The binder covered a mostly helical surface of YojE, a protein from Bacillaceae, where leucine, isoleucine, methionine and phenylalanine side chains lay among aspartates, asparagines and lysines. All structures and binding effects described here came from computational models of the interface, and none was measured.

Target sequence: MNISELLASYRSLWINRKLPVEDGEEKTLLQAIKKDLKDELTHPRLRKNSADKFLAATKRIMNSSLEDNVKLHLIKLHLLVLDEVKDK

Starting binder, a 125-residue nanobody (VHH): QVQLQESGGGTVQPGGSLKLSCSAAPETTFSIILMGWFRQAPGQEREFVAGIVWETGSTYYADSVKGRFTISRDNAMNAVYLQMNSVKAEDTAVYYCAAIMVVHPGGRFSIGDYWGQGTQVTVSS

In silico complex, binder last:
Amino acid sequence: MNISELLASYRSLWINRKLPVEDGEEKTLLQAIKKDLKDELTHPRLRKNSADKFLAATKRIMNSSLEDNVKLHLIKLHLLVLDEVKDK
Amino acid sequence: QVQLQESGGGTVQPGGSLKLSCSAAPETTFSIILMGWFRQAPGQEREFVAGIVWETGSTYYADSVKGRFTISRDNAMNAVYLQMNSVKAEDTAVYYCAAIMVVHPGGRFSIGDYWGQGTQVTVSS
Repeated sequence: MNISELLASYRSLWINRKLPVEDGEEKTLLQAIKKDLKDELTHPRLRKNSADKFLAATKRIMNSSLEDNVKLHLIKLHLLVLDEVKDK
Repeated sequence: QVQLQESGGGTVQPGGSLKLSCSAAPETTFSIILMGWFRQAPGQEREFVAGIVWETGSTYYADSVKGRFTISRDNAMNAVYLQMNSVKAEDTAVYYCAAIMVVHPGGRFSIGDYWGQGTQVTVSS
């Protein structure tokens, strides 16, 4: 599974997010996951913690029509990012 | 198909303790990715309680249970436990074990989320 396929698969989980590539596809994907887990698109007073966001992302991935190996890879990327940001 | 077996529910007094257990026993080769507990009180949505990342052992808790509940695992038994201390009336719920697992029936890769049937915990005097 190459990074372009992973990024395309991640984009397919969202209706209204385009995720333009700025500094490479891998960085684009990891930063998008990070913004989601930090709830950066929500007003600061209403933001959910990273564990709640991770659970929502996992549900979205598992309920998708993505292939099982893609689901596993995306969940592992989310786990990597979650460990990085969990104190926030 | 449900491949998680829960036990340990029951009635406990406020301030008391109870331990829930759940084991994964799929009929095929498997790997646990995430495992943990959810609960649902009557008329409410199912909510996250505690979880553990299998590879690292990292634990996560809902704010409502932090400091009172502890999740732990037994790698050899493919089991998780929820130690519930200082229980409150609001902890009354059906507790569901849940896991995300990779399974290989006949060598075929598959990932799924699996749920137990639930075990009732009732906090009453």

Residues were numbered sequentially along each chain, without an antibody numbering scheme. At the start, the binder's CDR1 loop rested on target Phe54 and Leu72, its CDR2 on Leu79, Leu82 and Lys86, and its CDR3 on Met62, Asp68, Asn69, Lys71 and Leu72. Each design was made from the baseline, meaning the best sequence up to that point, and compared with it.

## Design 1: F109D

The CDR3 mutation F109D was expected to hurt binding. Binder Phe109 had lain against target Asp68, Asn69 and Leu72, whereas aspartate only grazed Asp68 and Leu72. Uncovering the leucine and bringing a negative charge near another aspartate probably both carried a cost. The baseline was unchanged.

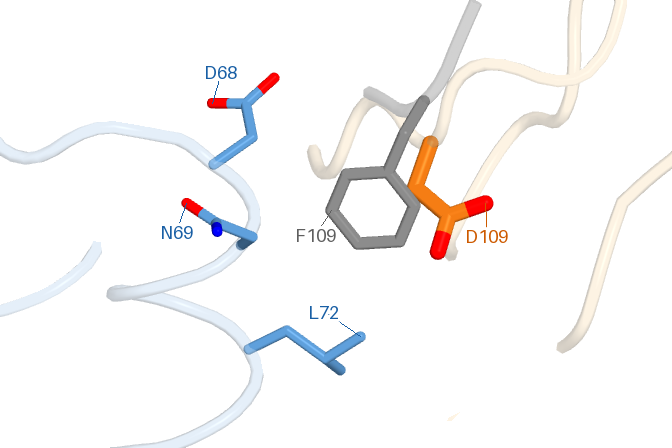
F109D beside target Asp68, Asn69 and Leu72, with the old side chain in gray, the new one in orange and target residues in blue. Here and below, any dashes link polar atoms that lie close in one sampled model; the text counts only contacts that most of the models share.

## Design 2: V103R and I111V

With V103R and I111V, both in CDR3, the design came out behind in the prediction and was dropped. Binder Val103 had made no consistent contact, but Ile111 had nestled among target Met62, Asp68, Lys71 and Leu72, its backbone hydrogen-bonded to Asp68. The variant could not be placed reliably. Valine, one carbon smaller, may have underfilled that site, although the arginine could also have been responsible.

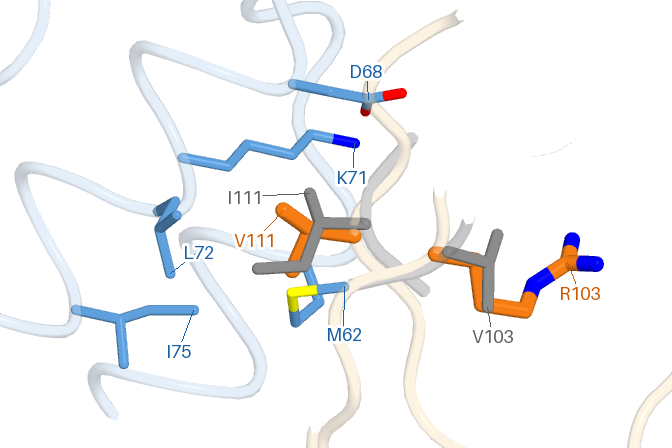
I111V and V103R, shown with target Met62, Asp68, Lys71, Leu72 and Ile75.

## Design 3: F109Y

The calculation disfavored F109Y, which added a hydroxyl to the CDR3 ring. Tyrosine still met target Asn69 and Leu72 but no longer packed against Asp68. Elsewhere, binder Ile100 lost its packing with target Met62, and binder Ile111 its backbone hydrogen bond to target Asp68. Accommodating the polar group seemed to disturb other parts of the loop, and phenylalanine stayed.

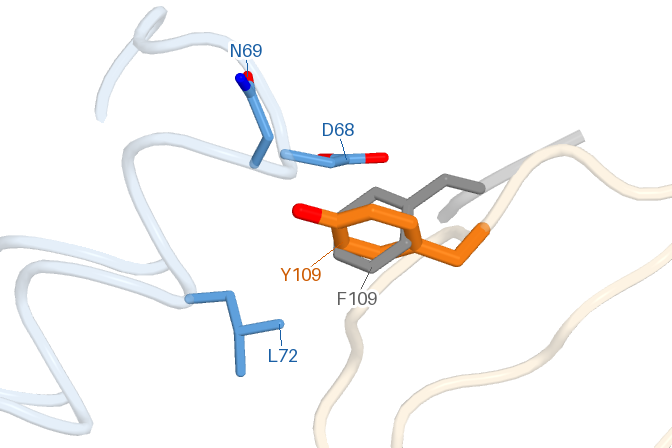
F109Y with target Asp68, Asn69 and Leu72.

## Design 4: T56N

T56N, in CDR2, left predicted binding about the same. Binder Thr56 had no lasting contact with the target, and asparagine only brushed target Asp83. Exchanging small polar side chains at the fringe of the interface apparently changed little, and the mutation was not carried forward.

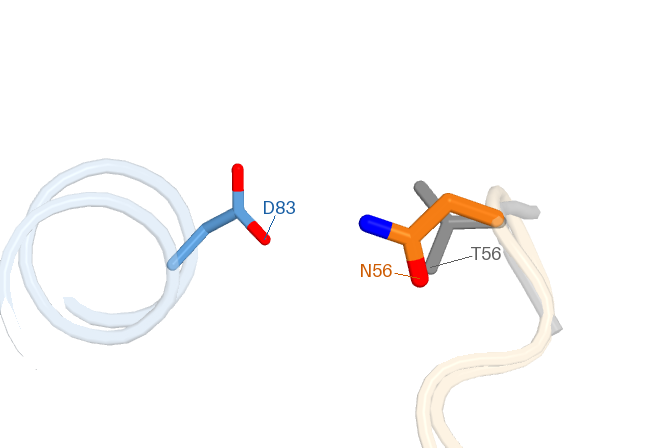
T56N near target Asp83.

## Design 5: F109A

A binder carrying F109A in CDR3 was predicted to bind more weakly and was set aside. Its model gave no dependable arrangement on the target. A methyl group was unlikely to replace the ring's contact with target Asp68, Asn69 and Leu72, so the result suggested that losing bulk here was costly even without an added charge.

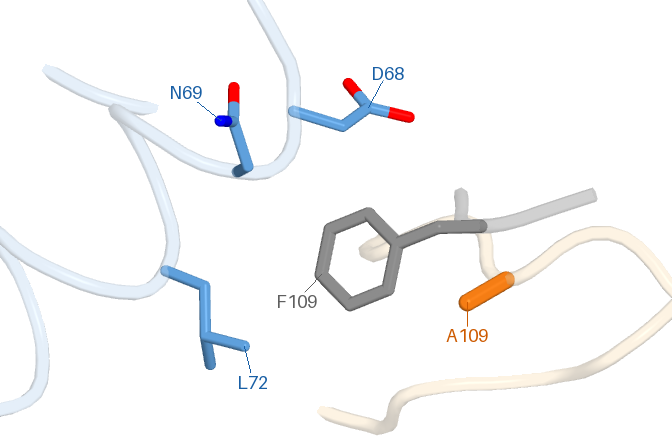
F109A alongside target Asp68, Asn69 and Leu72.

## Design 6: I111T

I111T, in CDR3, was computed to be strongly unfavorable, and the baseline held. The new contacts could not be established. Threonine branches like isoleucine but is smaller and carries a hydroxyl, which probably suited the nonpolar surroundings of target Met62 and Leu72 poorly. As a lone mutation, it tied the predicted loss directly to binder position 111.

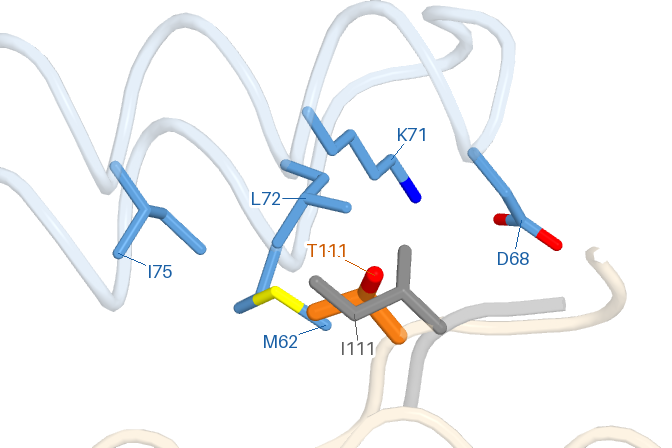
I111T among target Met62, Asp68, Lys71, Leu72 and Ile75.

## Design 7: Y60F and G112R

Y60F in CDR2 and G112R in CDR3 together came out about level with the baseline in the prediction. Binder Tyr60 had leaned on target Leu82 and Lys86. Phenylalanine kept Leu82 but exchanged Lys86 for target Ala51, Phe54 and Leu55, a more hydrophobic setting consistent with the missing hydroxyl. Binder Arg112, like the glycine before it, only skimmed target Met62. Neither mutation was kept.

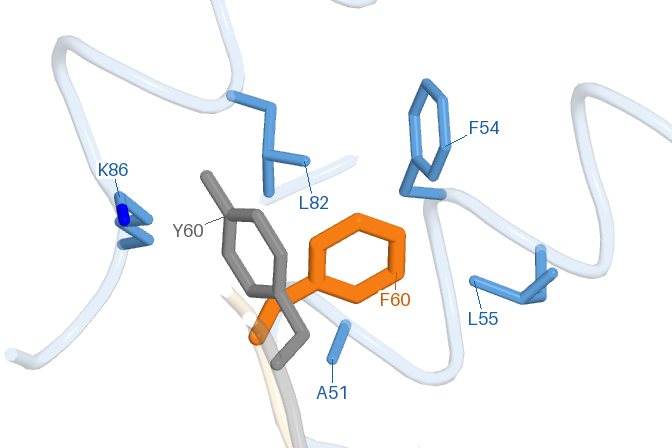
Y60F with target Ala51, Phe54, Leu55, Leu82 and Lys86.

## Design 8: Y60E

The CDR2 mutation Y60E was disfavored by the calculation and discarded. Glutamate might in principle have paired with target Lys86, but the model was too uncertain to show any such contact. Since phenylalanine had been tolerated in a paired design, the likely problem was replacing an aromatic ring with a charge beside target Leu82.

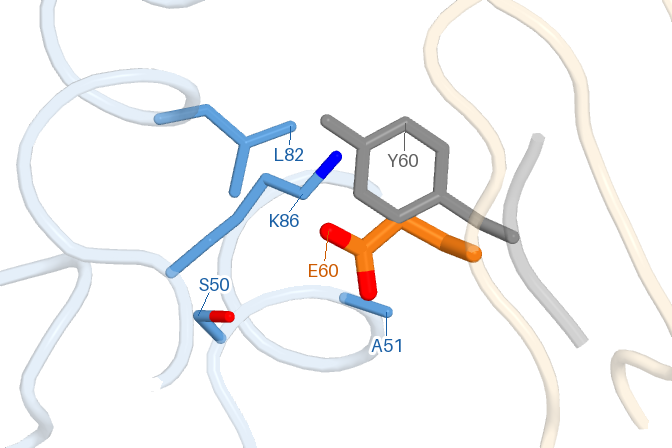
Y60E with target Ser50, Ala51, Leu82 and Lys86.

## Design 9: S58E

S58E, also in CDR2, was expected to hurt binding considerably. Binder Ser58 had made only glancing contact with target Asp83 and Lys86, and the variant had no well-defined position on the target. A longer, acidic side chain may have crowded this spot or been repelled by Asp83. Light contact had not meant freedom to mutate, and serine remained.

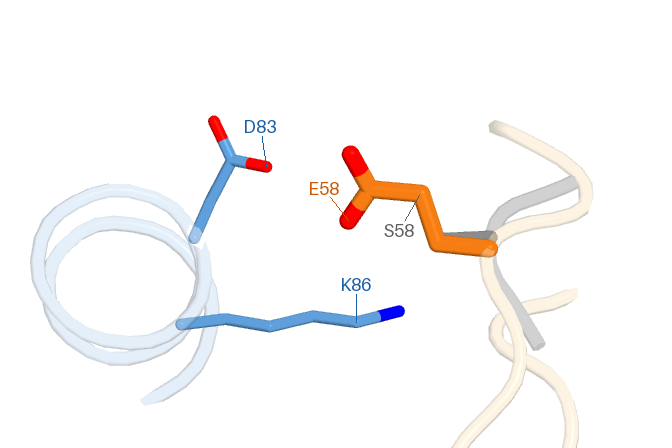
S58E near target Asp83 and Lys86.

## Design 10: F109I

The calculation was roughly indifferent to F109I in CDR3. Isoleucine held on to target Leu72 while giving up packing against Asp68 and Asn69, and binder Ile100 lost its packing with target Met62. Set beside aspartate, tyrosine and alanine, this suggested that position 109 chiefly needed a sizeable, fully nonpolar side chain over the leucine. The baseline kept Phe109.

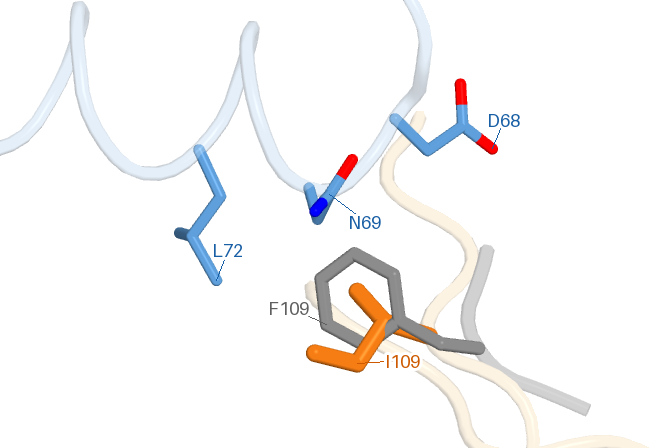
F109I beside target Asp68, Asn69 and Leu72.

## Design 11: I33F

With I33F in CDR1, the nanobody was predicted to bind more weakly. Binder Ile33 had rested on target Leu72, and no trustworthy placement emerged for the variant. Both side chains are hydrophobic, so the size or flat shape of the ring was the more plausible difficulty. Isoleucine was retained.

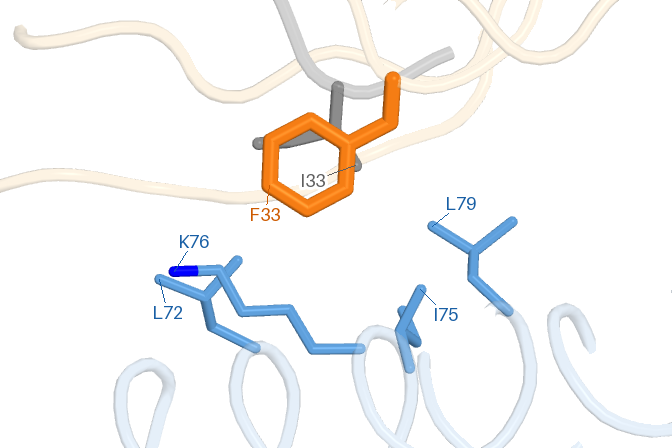
I33F with target Leu72, Ile75, Lys76 and Leu79.

## Design 12: F109N and G112L

The CDR3 pair F109N and G112L was computed to be unfavorable and went no further. The modelled complex was too uncertain for contacts to be read. Putting polar asparagine where binder Phe109 had covered target Leu72 fitted the earlier losses at that position. However, leucine also added bulk where binder Gly112 had just reached target Met62, and the effects could not be separated.

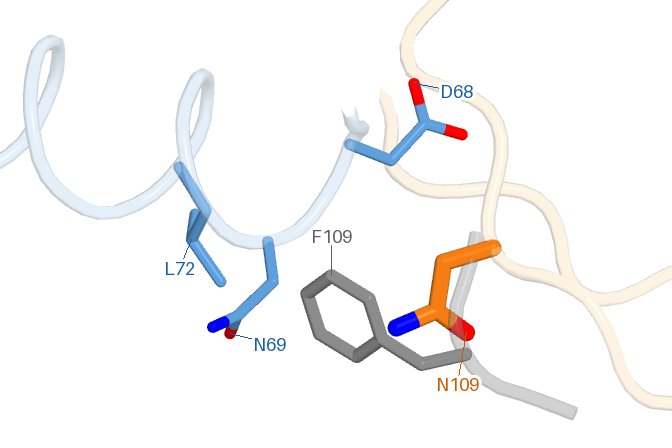
F109N with target Asp68, Asn69 and Leu72.

## Design 13: L34D and D113Y

Combining L34D in CDR1 with D113Y in CDR3 put the design far behind in the prediction. Binder Leu34 had pressed against target Phe54, while binder Asp113 had scarcely met target Met62. No reliable geometry was found for the variant. The cost of burying a carboxylate against a phenyl ring offered one explanation, though the tyrosine may have contributed. Both mutations were discarded.

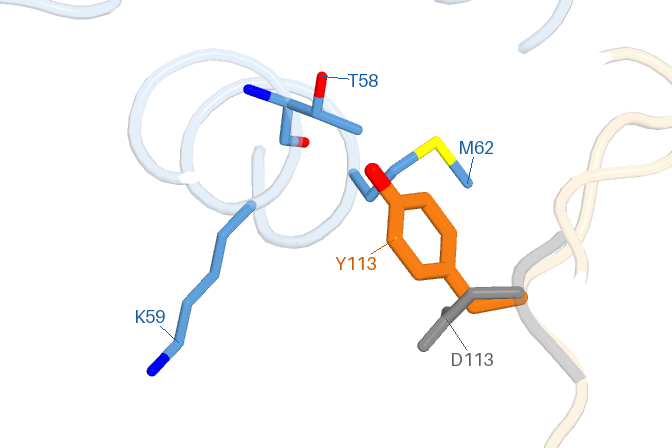
D113Y with target Thr58, Lys59 and Met62, the variant overlaid on the baseline's pose.

## Design 14: S58E and I111W

S58E in CDR2 together with I111W in CDR3 was heavily disfavored by the calculation, leaving the baseline in place. The binder's position was unresolved. Tryptophan may have been too large for the site between target Met62 and Leu72, but S58E alone had already caused a large predicted loss, so this design said little about tryptophan itself.

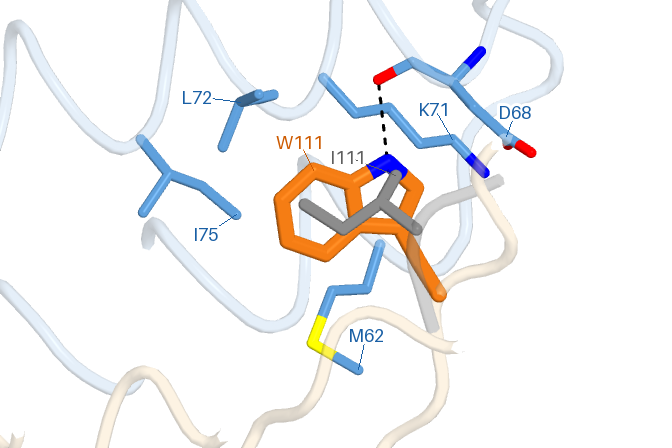
I111W among target Met62, Asp68, Lys71, Leu72 and Ile75.

## Design 15: L34F and T59D

The design with L34F in CDR1 and T59D in CDR2 was predicted to bind more tightly. Binder Phe34 kept leucine's contact with target Phe54 and extended to Leu55. Binder Thr59 had lacked a steady partner, whereas Asp59 formed a salt bridge and a backbone hydrogen bond with target Lys86.

Meanwhile, binder Ile100 lost its packing with target Met62, and binder Ile111 its backbone hydrogen bond to target Asp68. Broader hydrophobic contact, the new charge pair, or both apparently outweighed those losses. Neither mutation was tested alone, and both entered the new baseline.

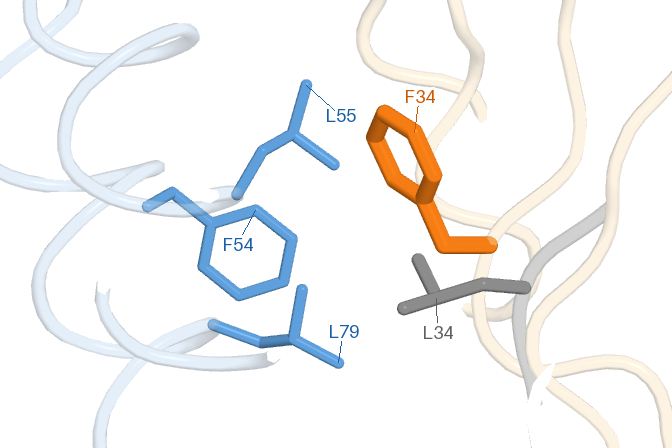
L34F with target Phe54, Leu55 and Leu79.

## Design 16: I100P

I100P, in CDR3, was expected to hurt binding severely and was not adopted. In the new baseline, binder Ile100 had sat against target Thr58, but the proline variant could not be positioned with confidence. Proline restricts the backbone and lacks an amide hydrogen, so it may have distorted the start of CDR3 as well as removing that contact.

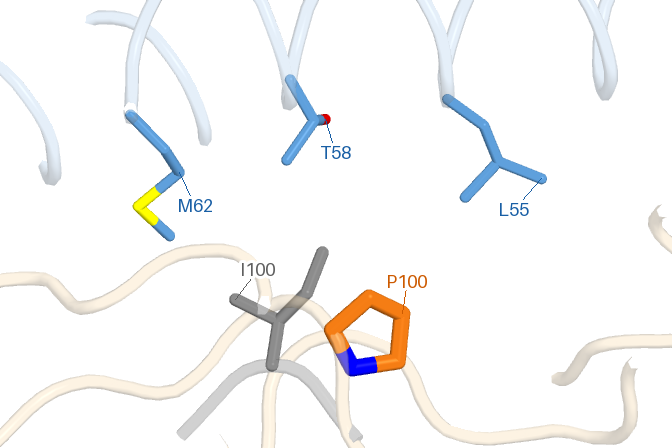
I100P with target Leu55, Thr58 and Met62, the variant superimposed on the baseline's pose.

## Design 17: S58W and F109K

S58W in CDR2 and F109K in CDR3 were jointly computed to be very unfavorable, and neither was kept. In this baseline, binder Ser58 had hydrogen-bonded to target Asp83, and binder Phe109 still covered target Asp68, Asn69 and Leu72. The variant's contacts were indeterminate. Tryptophan could have disrupted a compact polar contact, and lysine could have been a poor cover for the leucine despite the nearby aspartate.

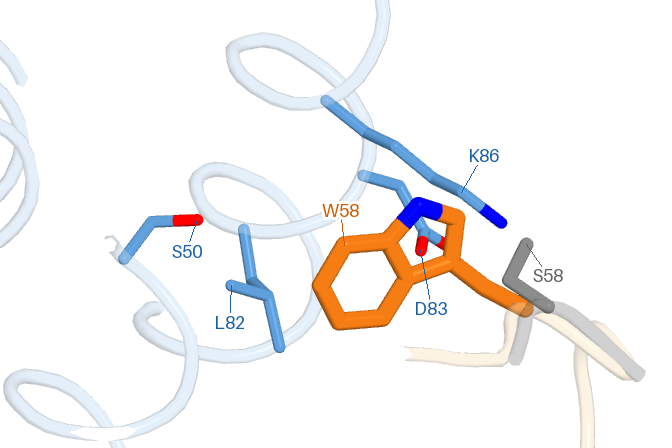
S58W with target Ser50, Leu82, Asp83 and Lys86, the variant laid over the baseline's pose.

## Design 18: V53A

The CDR2 mutation V53A came out ahead in the prediction. Binder Val53 had packed against target Leu79, which the smaller alanine only grazed. The contacts therefore did not explain the gain, although less bulk might have let neighboring residues settle more comfortably. V53A joined L34F and T59D in the baseline.

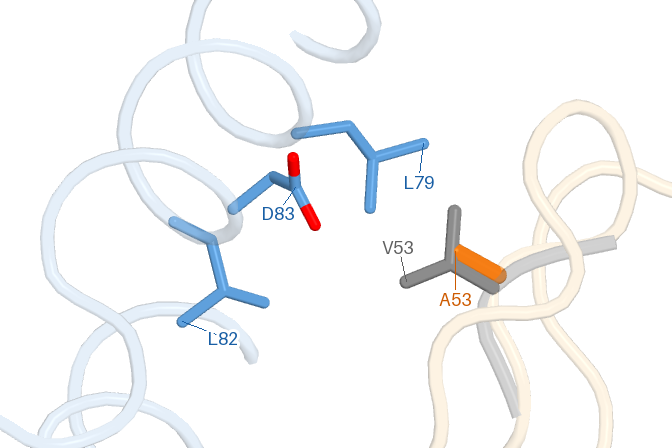
V53A near target Leu79, Leu82 and Asp83.

## Design 19: S110R and D113Q

S110R and D113Q, both in CDR3, made no appreciable difference to predicted binding. Before and after, binder position 110 only brushed target Asp68, and position 113 only brushed target Met62. Elsewhere, binder Phe34 gained packing with target Leu79, and binder Lys66 a salt bridge with target Asp87. These additions brought no net computed benefit, and the baseline stood.

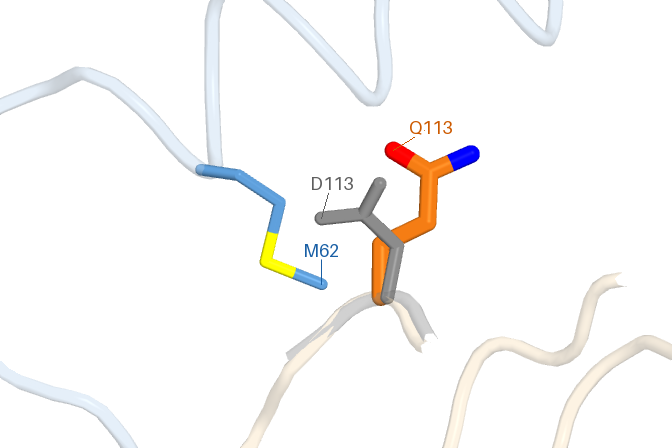
D113Q beside target Met62.

## The final design and what the predictions favored

The best sequence overall was design 18, carrying L34F, V53A and T59D. It came out far ahead of the starting nanobody in the prediction, although confidence in its modelled interface was only moderate.

Final sequence: QVQLQESGGGTVQPGGSLKLSCSAAPETTFSIIFMGWFRQAPGQEREFVAGIAWETGSDYYADSVKGRFTISRDNAMNAVYLQMNSVKAEDTAVYYCAAIMVVHPGGRFSIGDYWGQGTQVTVSS

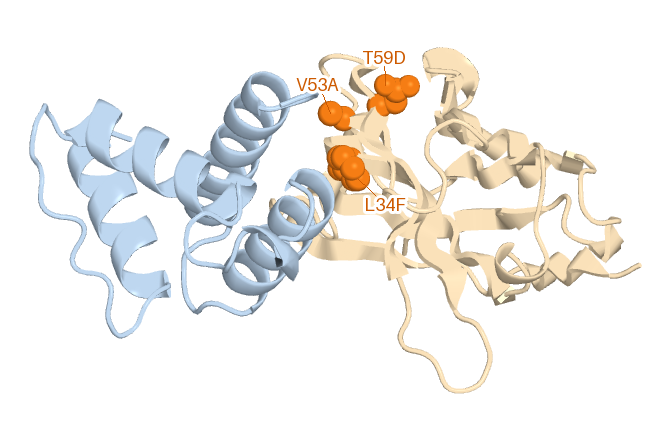
The whole final complex, with the target in pale blue, the binder in pale orange and the side chains changed by L34F, V53A and T59D as orange spheres.

The predictions favored well-fitted hydrophobic cover around target Leu72, supplied by binder Ile33, Val102, Phe109 and Ile111. Position 109 did best with a large nonpolar side chain, either phenylalanine or isoleucine, and no tested replacement matched isoleucine at 33 or 111. Around target Phe54 and Leu55, the favored design used aromatic rings: binder Phe34 touched both, and framework Phe38 and Phe48 met Leu55. Binder Ile100 rested on target Thr58.

In CDR2, the calculation preferred alanine to valine at 53, a small serine at 58 bonding to target Asp83, and an aromatic ring at 60 against target Leu82. An aspartate at 59, paired with target Lys86, was favored in combination with binder Phe34. Framework Tyr61, through its backbone, and Asp63 added hydrogen bonds to target Asn49.

The predictions argued against small or polar side chains at binder position 109, threonine at 111, phenylalanine at 33, glutamate at 58 or 60, and proline at 100. Aspartate at 34, valine at 111 and tryptophan at 58 or 111 also appeared in disfavored designs, but only alongside other mutations, so the case for avoiding them was less certain.